# Tuning a minibinder against a Terrisporobacter sensory transduction regulator

Target sequence: MENLQVKKVLLEEALRKKSMENMFTIVEKDNLVLFRSFQDIYANNCLTAIILSESAYTMINIFFGKLTLEDKREEVLKLINDLNISYTANKFVLSQSNELILQVPYISLVDDFNGEIVIDLLRELLIILVKKEYIKFQDILGDSMMMDFKNN

Starting binder sequence: HIDPNSPEGKALKTFIAAQRDPKVKLKQLTLNEDTSKLTKLASFEHQGFEITLYRDKDGDYYFKIKVI

A model of the two together, with the target as the first chain:
Amino acid sequence: MENLQVKKVLLEEALRKKSMENMFTIVEKDNLVLFRSFQDIYANNCLTAIILSESAYTMINIFFGKLTLEDKREEVLKLINDLNISYTANKFVLSQSNELILQVPYISLVDDFNGEIVIDLLRELLIILVKKEYIKFQDILGDSMMMDFKNN
Amino acid sequence: HIDPNSPEGKALKTFIAAQRDPKVKLKQLTLNEDTSKLTKLASFEHQGFEITLYRDKDGDYYFKIKVI
């Protein structure tokens, strides 16, 4: 767990350097450290989770919607596939729990871990949603996609 | 560039200072929580986000984050 705790401290320090430390709540469980924050994308209160582990992967996840209209599933899956073809590393996912997730991995050994890059990647994903891709999902799902205040 | 004497400039300064003062509570509102008992101080841009800062009657601070 030493590598995980080192990465936690490095990310905390990067957030403090940017005066962003209270924008995240830290949850530790199951050999993971989660930095969680809520940000509104338009009127939708979305959840960000930065997931640290002992592995080389840090996962940056944005839960930006949900699928509740079953007759729209195939259209949403087609959109997801089209988007994933167009992005190099970013991945749109419809989860087993019908959550709409945009995610990217940050791959680093602990000695090269840079919390500022993690924060920059998160910001880039949020910008992609607000400027480009969120409305494509909203066009299919309307207000039914809006999150209902649950943690992921 | 923000005018430091504007409501926005004062709120930004308060937001930054509150994160480092252990005697001051600063908590994110994570839902469409009822803000009717909170005083809105200002909205300002910080690190590419729009932050709206609130204060309650006891002097504790709360905020929301909007992506811009």

Every structure and effect described here is a computer prediction, and no binding has been measured.

## The binder's first strand and the loop before it

Problem: Binder Q28, in the first strand, rests against target F38 and hydrogen bonds to its backbone. What does shortening it with Q28N do?

Solution: Computed binding goes down. N28 keeps the hydrogen bond but loses the packing, and binder F15 and V67 lose touch with target M23 and Q39, respectively. The shorter amide probably cannot do both of glutamine's jobs.

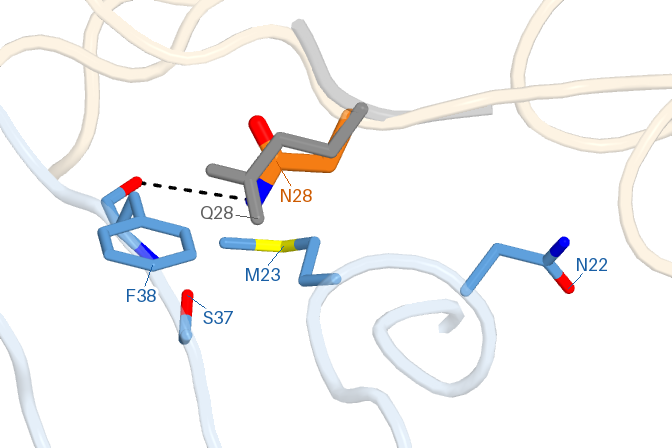
Q28N near target F38, with the old side chain in gray, the new one in orange and target residues in blue. Dashes in these pictures mark polar contacts in a single prediction; only those that persist from model to model count as bonds in the text.

Problem: Can Q28M, which offers similar reach without the amide, replace glutamine against target F38?

Solution: The design underperforms the incumbent in silico. It has no reliable docked arrangement, perhaps because methionine cannot donate the hydrogen bond.

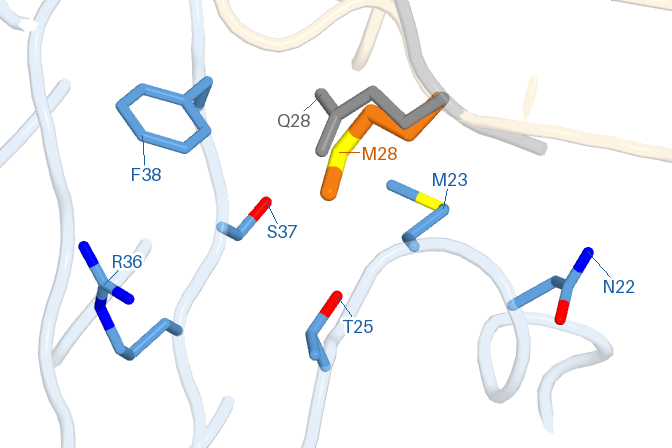
Q28M among target N22, M23, S37 and F38.

Problem: What about Q28H, which offers target F38 a ring capable of hydrogen bonding?

Solution: It is predicted to bind far worse. The binder's placement is uncertain, but a rigid ring may be unable to match glutamine's geometry.

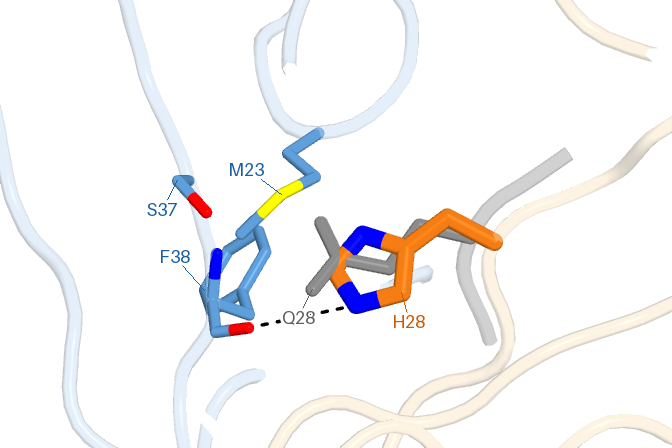
Q28H beside target M23, S37 and F38.

Problem: Binder Q19, in the loop after the helix, hydrogen bonds to the backbone of target S19, E21 and N22 and leans on the latter two. How does the similarly shaped Q19E fare?

Solution: Computed binding drops sharply, and no trustworthy complex emerges. Glutamate's charged side chain cannot donate hydrogen bonds and may also repel target E21.

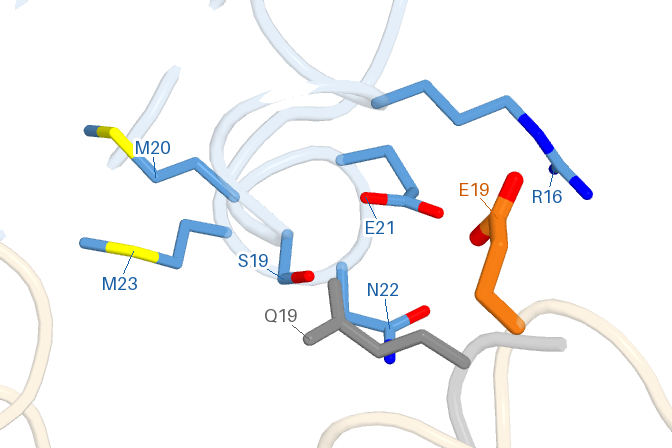
Q19E with target R16 and S19 through M23.

Problem: Binder R20 forms a salt bridge with target E21 and hydrogen bonds to target S19 and the R16 backbone, close to R16's like charge. What follows from neutralizing it with R20Q?

Solution: The mutation is expected to hurt. Q20 only grazes target E21, while binder F15 and Q28 lose their packing. Glutamine seems to surrender arginine's interactions without supplying anything in exchange.

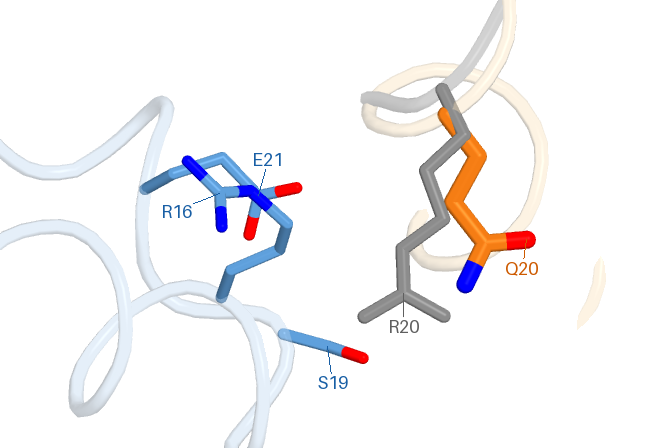
R20Q near target R16, S19 and E21.

Problem: Binder Q28 still holds target F38 through packing and a hydrogen bond. How does the branched, hydrophobic Q28I compare?

Solution: It is predicted to be strongly deleterious, with no dependable binding mode. Taken together, the substitutions here suggest that the site needs both glutamine's reach and its amide.

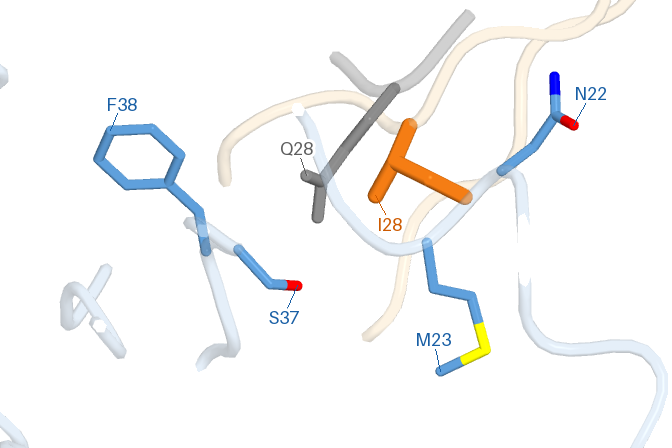
Q28I laid onto the earlier design's pose, near target S37 and F38.

## The turn between the second and third strands

Problem: Binder F49, in the third strand, nestles among target M23, Q39, R123 and L126. What happens when F49W enlarges the ring?

Solution: This design outperforms the start in silico and becomes the incumbent. W49 keeps those neighbors, reaches target M20 and hydrogen bonds to target Q39. The binder's G48 backbone also bonds to target R123, although binder V67 loses its Q39 contact. Tryptophan likely suits this mixed patch by pairing a broad nonpolar face with an NH donor.

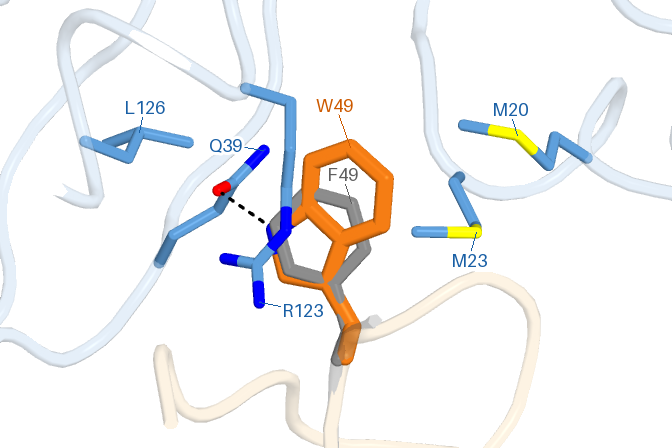
F49W among target M20, M23, Q39, R123 and L126.

Problem: In the adjacent turn, binder Q47 touches target K18 and M20 and hydrogen bonds to the K18 backbone. What does a negative charge, Q47E, do here?

Solution: Computed binding goes down. E47 keeps the packing and forms a salt bridge with target K18, but the backbone bond disappears, as does binder H46's packing against target S19. The charge pair apparently does not repay those losses.

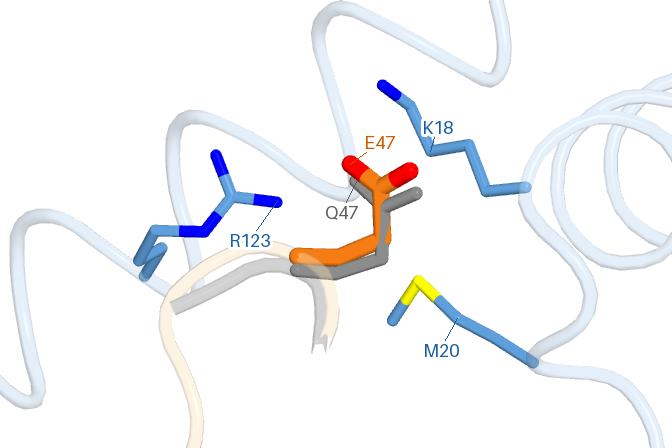
Q47E beside target K18, M20 and R123.

## Along the target's strands

Problem: Binder L31, in a loop, lies against target N45 and bonds to it through its own backbone. What is the effect of the smaller L31V?

Solution: The design is predicted to bind far better, so V31 joins W49 in the incumbent. Valine retains both interactions and adds target D40, A43 and N44. Binder T30 now touches target N45 and N151, and the binder's Q28 backbone bonds to N151. A compact hydrophobic side chain may let the whole loop settle closer.

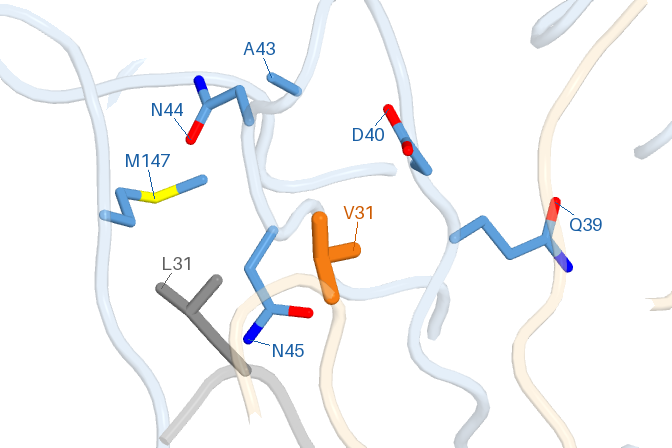
L31V with target D40, A43, N44 and N45.

Problem: Binder K66, in the fourth strand, sits against target D40. How does K66H change things?

Solution: It underperforms heavily in silico. H66 touches target D40 and also Y42, but the contacts just gained by binder Q28 and T30 vanish. The ring may shift the binder, trading a local gain for wider losses.

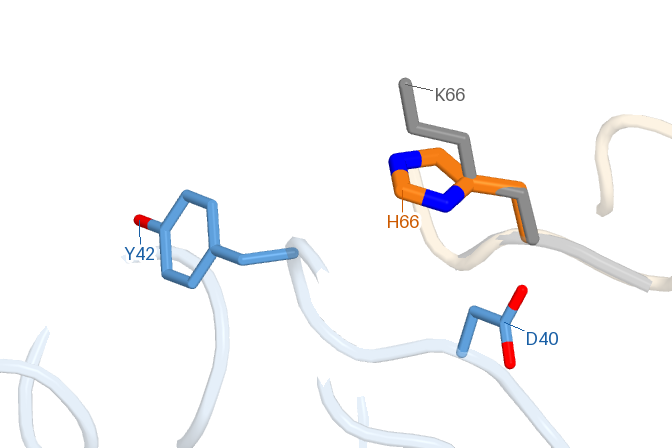
K66H next to target D40 and Y42.

## Around target N22

Problem: Binder R20 still engages target R16, S19 and E21. What if R20G removes the side chain altogether?

Solution: Computed binding goes up, and G20 is carried forward with V31 and W49. Its backbone hydrogen bonds to target N22. Binder Q19 gains packing with target S19 and M20 while losing its S19 hydrogen bond and E21 packing, and binder V31 lets go of target N44. Glycine's flexibility plausibly permits a backbone contact that glutamine does not, though R20Q was tried in an earlier background.

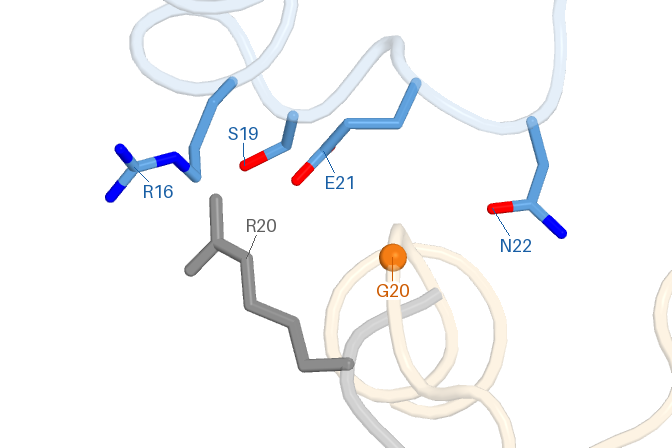
R20G near target R16, S19, E21 and N22.

Problem: Binder L26, in the first strand, meets target N22 through packing and a backbone hydrogen bond. Does the charged L26K suit this spot?

Solution: It is expected to hurt badly. K26 still touches target N22, and binder F15 gains contact there, but binder positions 26 and 20 both lose their backbone bonds to it. Leucine may help hold the backbone in position for those bonds.

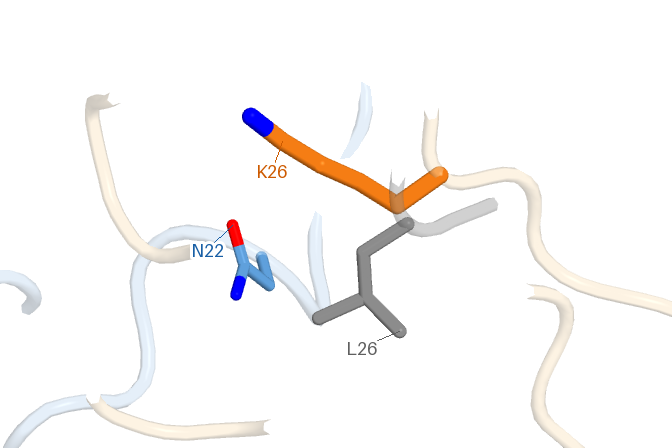
L26K beside target N22.

Problem: Binder A18, in the helix, only brushes target N22. What comes of adding bulk with A18Y?

Solution: The mutation is predicted to be deleterious. Binder Y18 and F15 both gain packing and backbone bonds with target N22, but binder Q19 loses contacts with target S19, M20 and E21. The large ring probably unsettles this neighboring anchor.

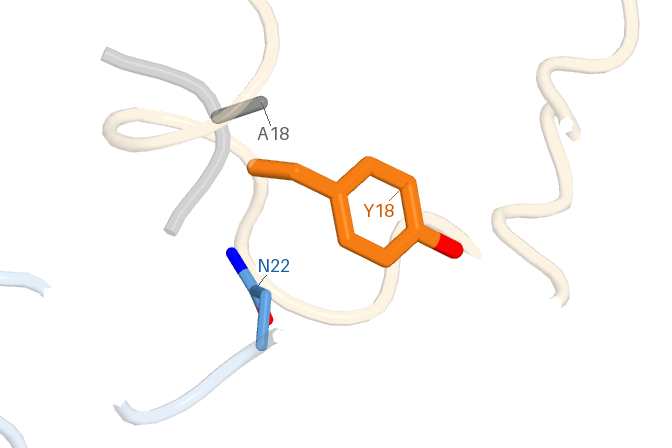
A18Y beside target N22.

## Across the binder's sheet and its connecting loop

Problem: Binder V31 contacts target D40, A43 and N45. How does the smaller, polar V31S fare among them?

Solution: Computed binding falls steeply. S31 makes no lasting contact, and binder T30 loses target N45. Since valine also beats leucine, the site seems to favor a nonpolar group of intermediate size.

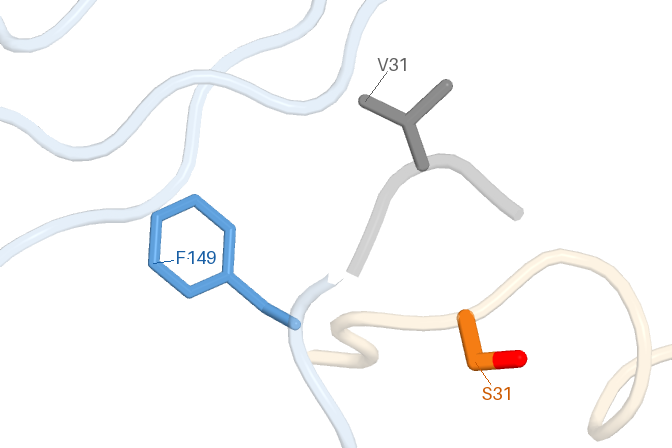
V31S with the old binder laid onto the new pose and target F149 drawn.

Problem: Binder H46, in the second strand, hydrogen bonds to the backbone of target K18 and S19 and presses against S19. What does H46R do?

Solution: It is predicted to bind much worse, and the binder cannot be placed with confidence. Arginine may be too long for those bonds, and its charge may be unwelcome near target K18.

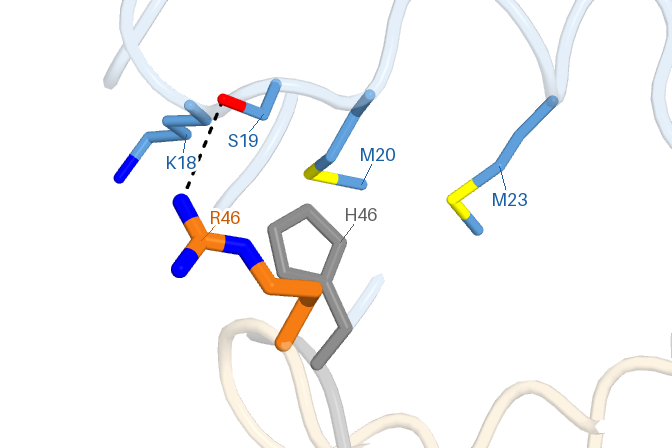
H46R among target K18, S19, M20 and M23.

Problem: Binder K27, in the first strand, has no persistent partner on the target. Does K27T matter?

Solution: It is predicted to be roughly neutral, and the incumbent stays. T27 makes no stable contact either, which probably explains the indifference.

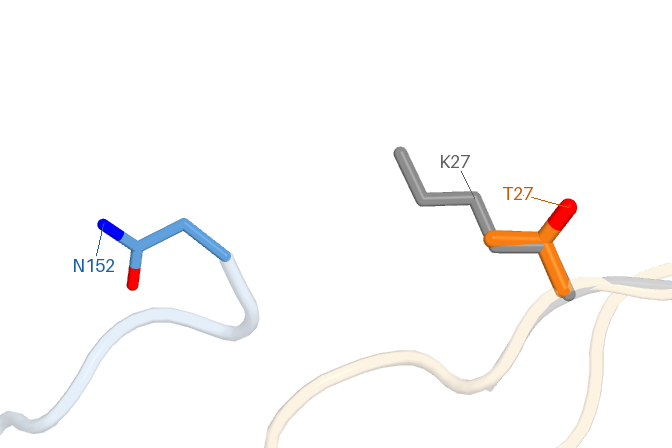
K27T with target N152.

## What this target wants

The best design carries R20G/L31V/F49W. It is predicted to bind far better than the start, with a confidently modelled interface.

Best sequence: HIDPNSPEGKALKTFIAAQGDPKVKLKQLTVNEDTSKLTKLASFEHQGWEITLYRDKDGDYYFKIKVI

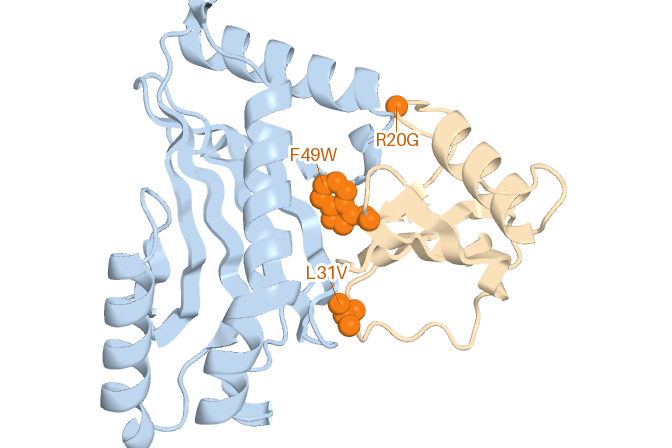
The whole final complex, with the target in pale blue, the binder in pale orange and the side chains changed by R20G/L31V/F49W as orange spheres.

The predictions favor a hydrophobic center on target M23, supplied by binder F15, W49, I51, F63 and I65, with tryptophan adding a hydrogen bond to target Q39. Alongside it, binder I65 and V67 pair backbone to backbone with target D40. In the binder's loops, they favor a compact, nonpolar valine at 31 and a flexible glycine at 20.

They also favor keeping binder Q19, Q28 and H46, whose polar side chains grip the target's backbone, along with L26 and K66, whose replacements disturb contacts elsewhere. They disfavor new charges at binder positions 19, 26, 46 and 47, a bulky tyrosine at 18, glutamine at 20 and serine at 31. A new contact is expected to help only when it outweighs what the rest of the interface gives up.